The target is a GntR family transcriptional regulator from Streptomycetaceae.

Target sequence: MIDPTSEVPRWRQAHAILVDRIRAGTYPPGSRVPSVVALSEELGISTPTAQKALRQLREDGLTYTVPGFGSYVADRSQA

Starting antibody Fv, with VH and VL each numbered sequentially: VH: QVQLVQSGAEVKKPGASVKVSCKASGYTFTDYAMNWVRQATGQGLEWMGWMIPNNGGTGYAQKFQGRVTMTRNTSISTAYMELSSLRSEDTAVYYCARGGKIRSGPSPALLDVWGQGTTVTVSS VL: QSVLTQPPSVSAAPGQKVTISCSGSSSNIGLIVVYWYQQLPGTAPKLLIYSNSYRASGIPDRFSGSKSGTSATLGITGLQTGDEADYYCGTLDISDGMYRVFGGGTKLTVL

Predicted complex (target, then binder):
């Protein structure tokens, strides 16, 4: 999953995994994405690395954060 | 079975406060946010705020900032909404409604279980 | 003033079909899933549709929901007199903090 020997930074690898999960429907629109702690534990990455990957999802517009609840997959429904 | 039971009707004078209770049963009270929504006679639904029972954190609609306080007592699975400086336009039915599960499940936009409502009448 | 716009009323004969629209913006419906609530006369609202299109438990499949762009639609086919109610769309809005927003409600009359 995460390749420690790759030249691609771990946070970018984690971000790509999350994007793939969203695209594949593993995280459908309106569903929760993992917390920083949960993602860190799952992928074996540091919490700052997990934070950066999750922040990039928000900056991409793929997720939104509800204070006190967590982050959720944006629903950009098409016509 | 999941149930929200609210306190009885209230009649208040302008300038007073009202505190409505909402007792939850049939689920783990601290796992879900509690929301308060009001409805004036013949009008639509108006969200007032939410409260997270686990830590007591709140988020209030801007219209009610400074007048509303949402609290809980986790030992008796009860949420409270207090509205101060009452005016005649605060006359409404006040509902508690269970929000989405905190830290799991679908979007917190969900309000899946509603209390029966508490009528608050503000008149001189 | 509701952030989400619904027609104030709709009507149709028993057995017919109606749709109820809910218009929002990119800070709410365009980003966040939509819920629909039914409020029968004199009762509390009840969840009808969750996450745009999924029926709540016990809701017959003649109720449907959909979303396109910044608008959502509730569809009701095979209208029955027991469907007379107020219908509300709801979601979150992130434009000025995080708020729950509702449509103004639509009164359905079955003639």
């Amino acid at each position: 999953m995460i390749d420690p020997t790759s030249e691609v930074p771990r946070w970018r690898q984690a971000h790509a995994i999350l994007v793939d999960r969203i695209r594949a429907g593993t995280y459908p629109p309106g569903s929760r994405v993992p917390s920083v702690v949960a993602l860190s534990e799952e992928l074996g990455i540091s919490t700052p690395t997990a934070q950066k990957a999750l922040r990039q999802l928000r900056e991409d517009g793929l997720t939104y954060t509800v204070p006190g609840f967590g982050s959720y997959v944006a629903d950009r429904s098409q016509a | 079975q999941v149930q929200l039971v609210q306190s009885g009707a209230e009649v208040k004078k302008p300038g007073a406060s009202v505190k409505v209770s909402c007792k939850a049963s049939g689920y783990t009270f601290t796992d879900y946010a509690m929301n308060w929504v009001r409805q004036a006679t013949g009008q639509g639904l108006e969200w007032m705020g939410w409260m997270i029972p686990n830590n007591g954190g709140t988020g209030y609609a801007q219209k009610f900032q400074g007048r509303v306080t949402m609290t809980r007592n986790t030992s008796i699975s009860t949420a409270y909404m207090e509205l101060s400086s009452l005016r005649s336009e605060d006359t409404a039915v006040y509902y508690c409604a269970r929000g989405g599960k905190i830290r799991s499940g679908p979007s917190p936009a969900l309000l899946d279980v509603w209390g029966q409502g508490t009528t608050v009448t503000v008149s001189s | 003033q509701s952030v989400l716009t619904q027609p104030p009323s709709v009507s149709a004969a028993p057995g017919q079909k109606v749709t109820i629209s809910c218009s929002g913006s990119s800070s709410n419906i365009g980003l966040i899933v939509v819920y629909w609530y039914q409020q029968l006369p004199g009762t509390a609202p009840k969840l009808l549709i969750y996450s745009n299109s999924y029926r709540a438990s016990g809701i017959p499949d003649r109720f449907s929901g959909s979303k396109s762009g910044t608008s959502a639609t509730l569809g009701i086919t095979g209208l029955q007199t027991g469907d007379e109610a107020d219908y509300y769309c709801g979601t979150l809005d992130i434009s000025d903090g995080m708020y729950r927003v509702f449509g103004g409600g639509t009164k359905l009359t079955v003639l």

All structures and outcomes here reflect a computational model's view of the interface, not laboratory measurements.

The first design combines VH K101I with VL I32W, and predicted affinity decreases sharply. In the starting antibody, VH K101 has no steady target contact, while VL I32 rests against target Y64. The mutant cannot be placed reliably on the target. Tryptophan may be too bulky here, or removing the lysine may disturb CDR-H3. Neither mutation is kept.

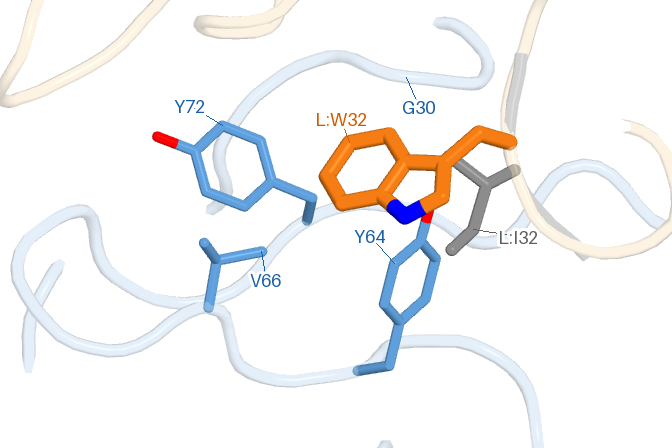
VL I32W is shown with target G30, Y64, V66 and Y72, with the old side chain gray, the new one orange and the target residues blue. Throughout, dashed lines are the polar contacts of just the one model drawn; the text follows the consensus of the predictions, so the two can differ.

With VL L31E and VL N52T, predicted affinity is essentially unchanged. The glutamate keeps leucine's backbone hydrogen bond to target D75 and adds a salt bridge to target R76, while threonine, like asparagine, hydrogen-bonds to D75. New hydrogen bonds reach target S77, but VH S107 loses its bond to target Y64 and its packing on G30. Gains and losses may cancel, and the starting design stays.

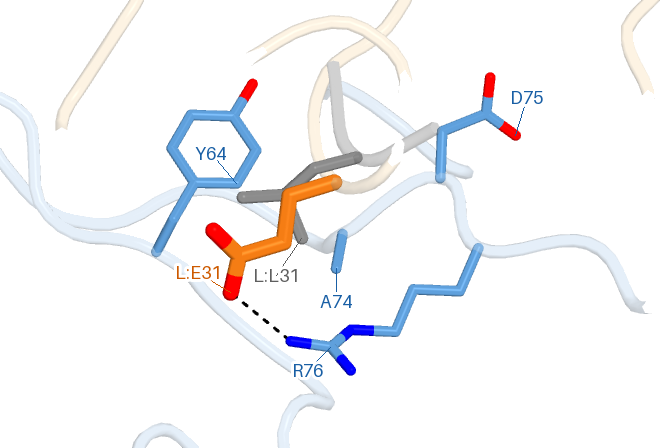
VL L31E is shown with target Y64, A74, D75 and R76.

The pair VH G57A and VH G99N is predicted to strengthen binding. VH position 57 makes no steady contact before or after, but the new asparagine in CDR-H3 packs against target F69, as VH I52 loses that contact. Replacing glycines may also stiffen the loops, so either mutation could contribute. Both are carried forward.

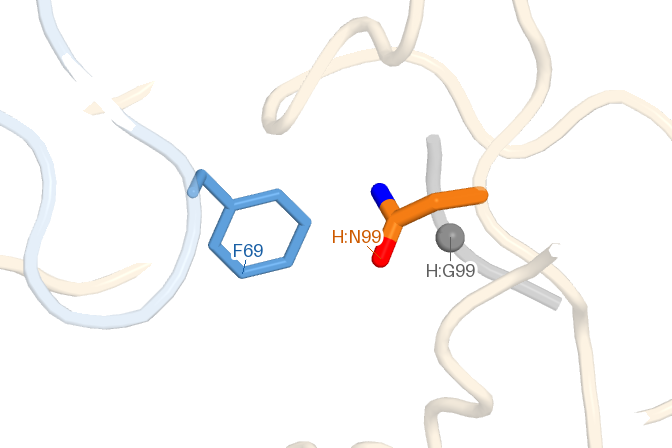
VH G99N is shown with target F69.

Adding VH G105S and VL I32F is expected to enhance affinity greatly. Serine packs against target R32, where glycine had no steady contact. Phenylalanine keeps isoleucine's contact with target Y64, plausibly pairing one aromatic ring with another, and VL L92 now touches that tyrosine too. The two effects cannot be separated, and this becomes the best design so far.

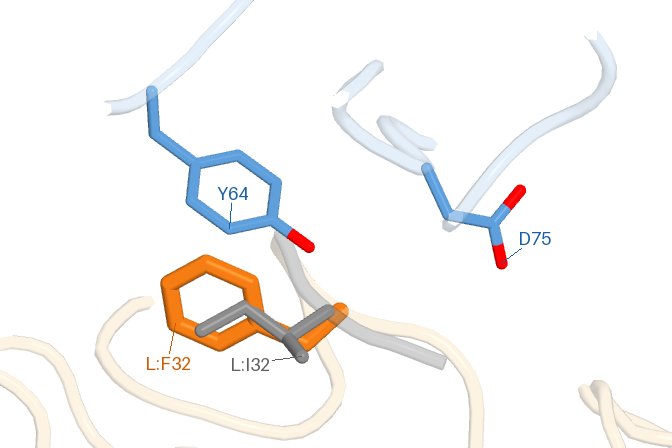
VL I32F is shown with target Y64 and D75.

A design with VH R103K and VH P106I scores far below the best design so far. Arginine's packing on target P28 and proline's backbone hydrogen bond to target Y72 give way to glancing contacts, and VH S105 no longer packs on target R32. CDR-H3 appears to sit less snugly, and the design is dropped.

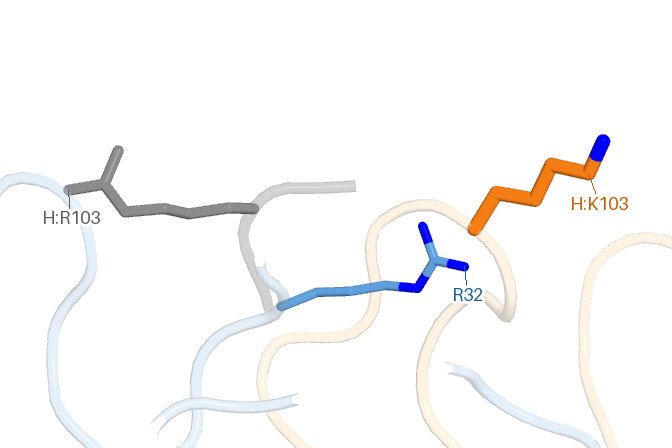
VH R103K is shown with target R32, the old binder superimposed on the new pose.

When VH R103K and VH P106I are joined by VH S104G, predicted affinity increases over the best design so far. Lysine now keeps the packing on target P28, and isoleucine keeps the backbone bond to target Y72 while reaching F69, which VH N99 releases. Only the glycine distinguishes this design from the previous one, yet it makes no steady contact. Its flexibility probably lets the loop seat its new neighbors. All three mutations are carried forward.

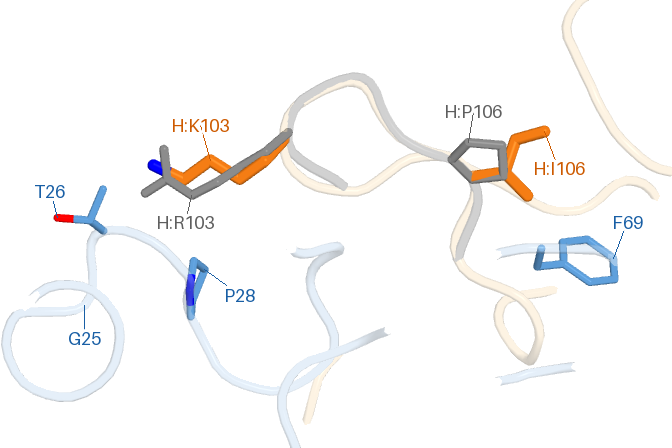
VH R103K and VH P106I are shown with target G25, T26, P28 and F69.

Together, VH P108Y, VL L31W and VL R100W are predicted to be very harmful. Beforehand, the proline nestles among target V66, F69 and Y72, the leucine contacts target D75 and R76, and the arginine grazes V66 and F69. No dependable binding mode emerges afterward. Three large aromatic groups may crowd the interface, and none is retained.

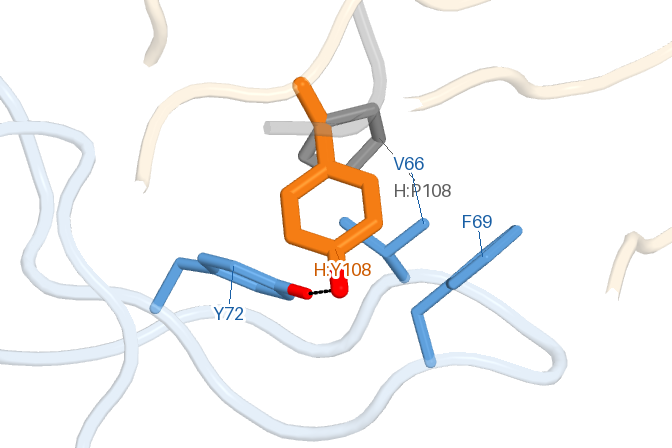
VH P108Y is shown with target V66, F69 and Y72.

VH A33L with VL V33N is expected to reduce affinity greatly. The alanine lies against target F69, and the valine against target P29, G30 and D75. The mutant's placement is uncertain, but leucine may overfill a tight space, and polar asparagine may suit the proline and glycine surface poorly. Both are discarded.

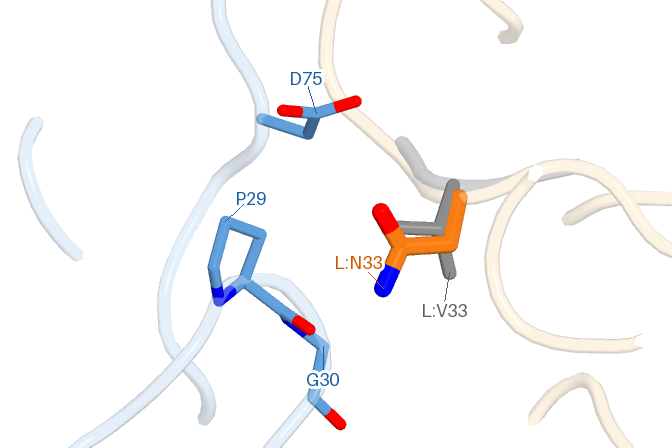
VL V33N is shown with target P29, G30 and D75, the variant superimposed on the earlier design's pose.

With VH K103W and VL V33R, predicted affinity decreases steeply. Tryptophan loses lysine's contact with target P28. Arginine forms a salt bridge to target D75 but gives up valine's packing on P29 and G30, and the antibody shifts, losing its backbone bonds to target S77. The new charge pair apparently cannot repay these losses, and the design is set aside.

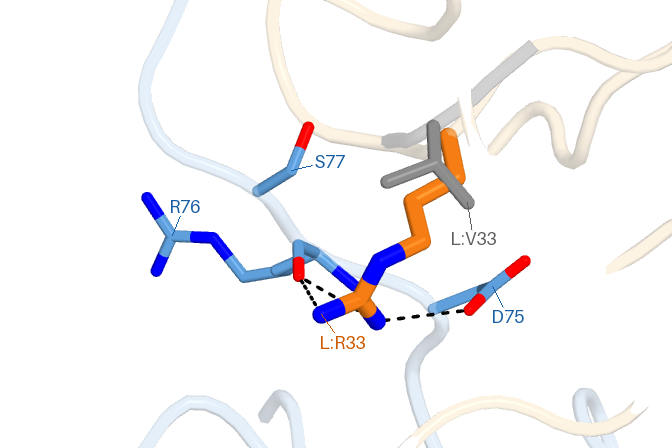
VL V33R is shown with target D75, R76 and S77, the old binder superimposed on the new pose.

The reversion VH S105G, paired with VL F32R, is predicted to weaken binding. Glycine only brushes target R32, where serine packed. Arginine still lies against target Y64, though perhaps less favorably than an aromatic ring, and the backbone bonds to target S77 disappear. VH S105 and VL F32 stay.

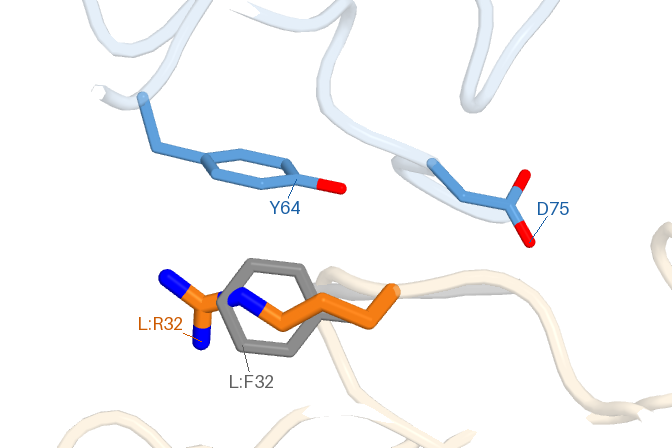
VL F32R is shown with target Y64 and D75.

The design carrying VH I106L and VH P108S scores far below the best design so far. Both original residues contact target F69 and Y72, and the proline also touches V66. The mutant has no reliable modelled position. Serine lacks proline's rigidity and nonpolar surface, a plausible cause, although leucine's different branching may also matter. Neither is kept.

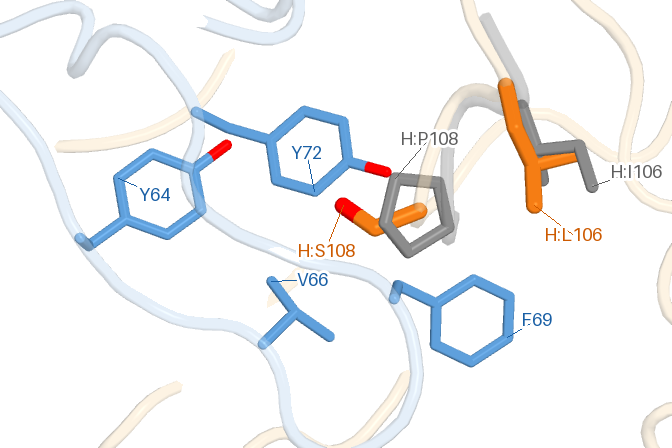
VH P108S and VH I106L are shown with target Y64, V66, F69 and Y72, the variant superimposed on the earlier design's pose.

Combining VH K103F, VL G30H and VL M98G is expected to reduce affinity. Phenylalanine preserves the contact with target P28, and histidine adds packing on target S77 while keeping the backbone bond there. Glycine, however, loses methionine's contacts with target Y64, V66 and P67. That lost nonpolar cover is the likeliest explanation, and the design is dropped.

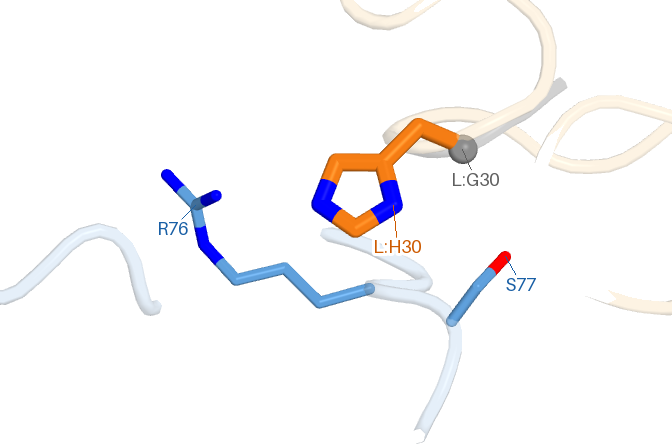
VL G30H is shown with target R76 and S77.

VH I52L, VH I106W and VL R100L are jointly predicted to weaken binding substantially. Both VH positions keep their partners, including target F69, while VL position 100 loses its faint touch on target V66 and F69. VH W50 trades target G68 for V66, and VL M98 leaves target P67. These modest changes do not explain so large a drop. The mutations are discarded.

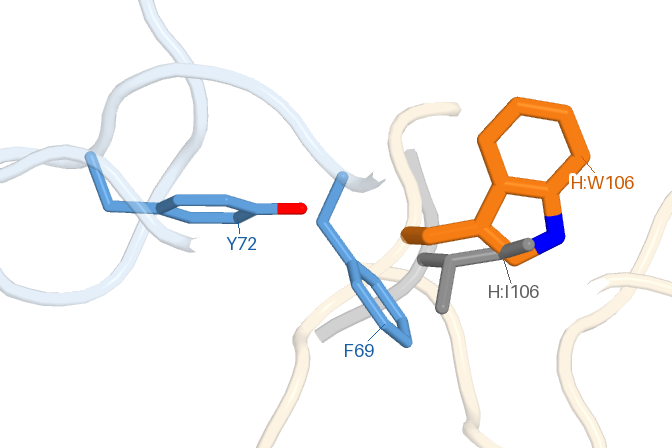
VH I106W is shown with target F69 and Y72.

After VH I52H and VH P108I, predicted affinity decreases markedly. Isoleucine reaches the same target residues as proline, V66, F69 and Y72, but the more polar histidine loses the packing on target G68 and F69. VH W50 and VL M98 also lose contacts, suggesting a looser fit around this target turn. Neither mutation is adopted.

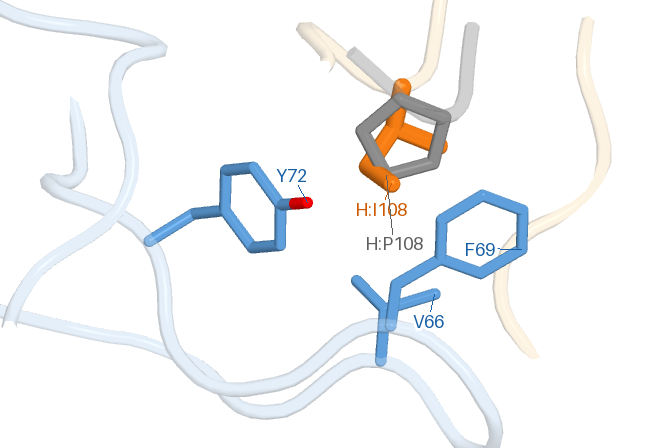
VH P108I is shown with target V66, F69 and Y72.

The combination of VH I106V, VL V33Y and VL R100I is predicted to be strongly harmful. The new valine keeps isoleucine's contacts, and tyrosine adds packing and a hydrogen bond to the backbone of target A74. Yet VL position 100 loses its light contact, and VL M98 parts from target Y64 and P67. Accommodating the tyrosine or removing the arginine may cost packing elsewhere. The design is not kept.

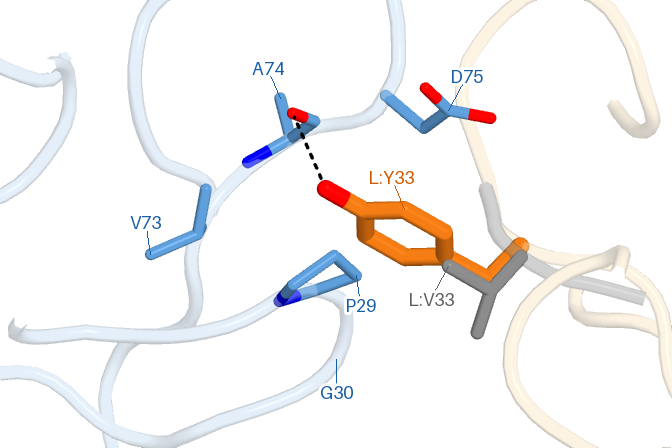
VL V33Y is shown with target P29, G30, V73, A74 and D75.

A design with VH S105P and VH L110R scores far below the best design so far. Proline only skims target R32, where serine packed, and VH position 110 has no steady contact either way. VH K103 loses target P28 and VH I106 loses target F69, so the constrained backbone or the new charge may reshape CDR-H3. Both are rejected.

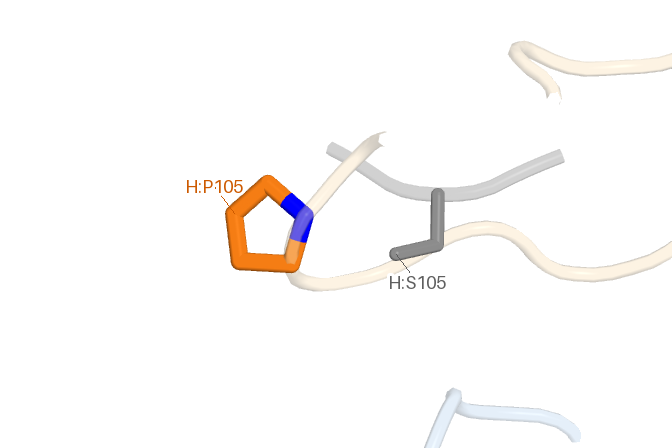
VH S105P is shown with the old binder superimposed on the new pose and no target residue near enough to draw.

The best design overall is the sixth, which carries VH G57A, G99N, R103K, S104G, G105S and P106I, plus VL I32F. Its interface is modelled with confidence, and its predicted affinity is far above that of the starting antibody.

Final sequence: VH: QVQLVQSGAEVKKPGASVKVSCKASGYTFTDYAMNWVRQATGQGLEWMGWMIPNNGATGYAQKFQGRVTMTRNTSISTAYMELSSLRSEDTAVYYCARNGKIKGSISPALLDVWGQGTTVTVSS VL: QSVLTQPPSVSAAPGQKVTISCSGSSSNIGLFVVYWYQQLPGTAPKLLIYSNSYRASGIPDRFSGSKSGTSATLGITGLQTGDEADYYCGTLDISDGMYRVFGGGTKLTVL

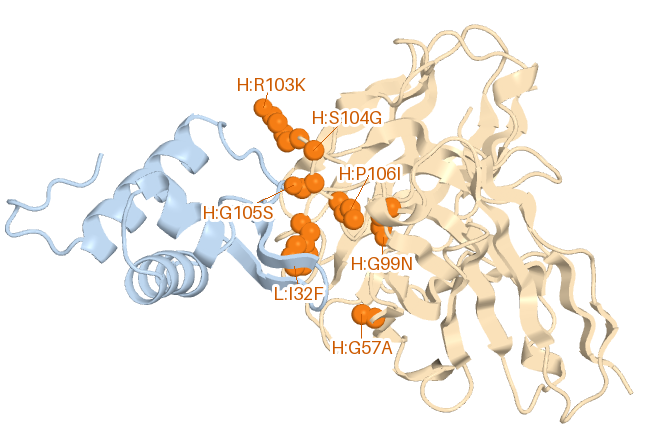
The final complex is shown with the target pale blue, the antibody pale orange and the side chains that differ from the start as orange spheres.

Against this target, the predictions favor closely fitted, largely nonpolar packing over Y64, V66, F69 and Y72. Target F69 is surrounded by small VH A33, aromatic VH W50, branched VH I52 and I106, and compact VH P108. Target Y64 is covered by aromatic VL F32 and aliphatic VL L92 and M98. Small, nonpolar VL V33 suits target P29 and G30. Polar VL N52 and positively charged VL K67 engage target D75, while VL backbone groups bond to D75 and S77. In CDR-H3, the favored arrangement places VH K103 on target P28 and VH S105 on target R32, with a glycine between them when VH K103 and I106 are present.

Designs that enlarge position 33 of either chain, or replace VH I52, VH P108, VL M98 or VL R100, all score lower, although each carries other mutations too. Above all, the predictions argue against trading established packing for an extra salt bridge or hydrogen bond.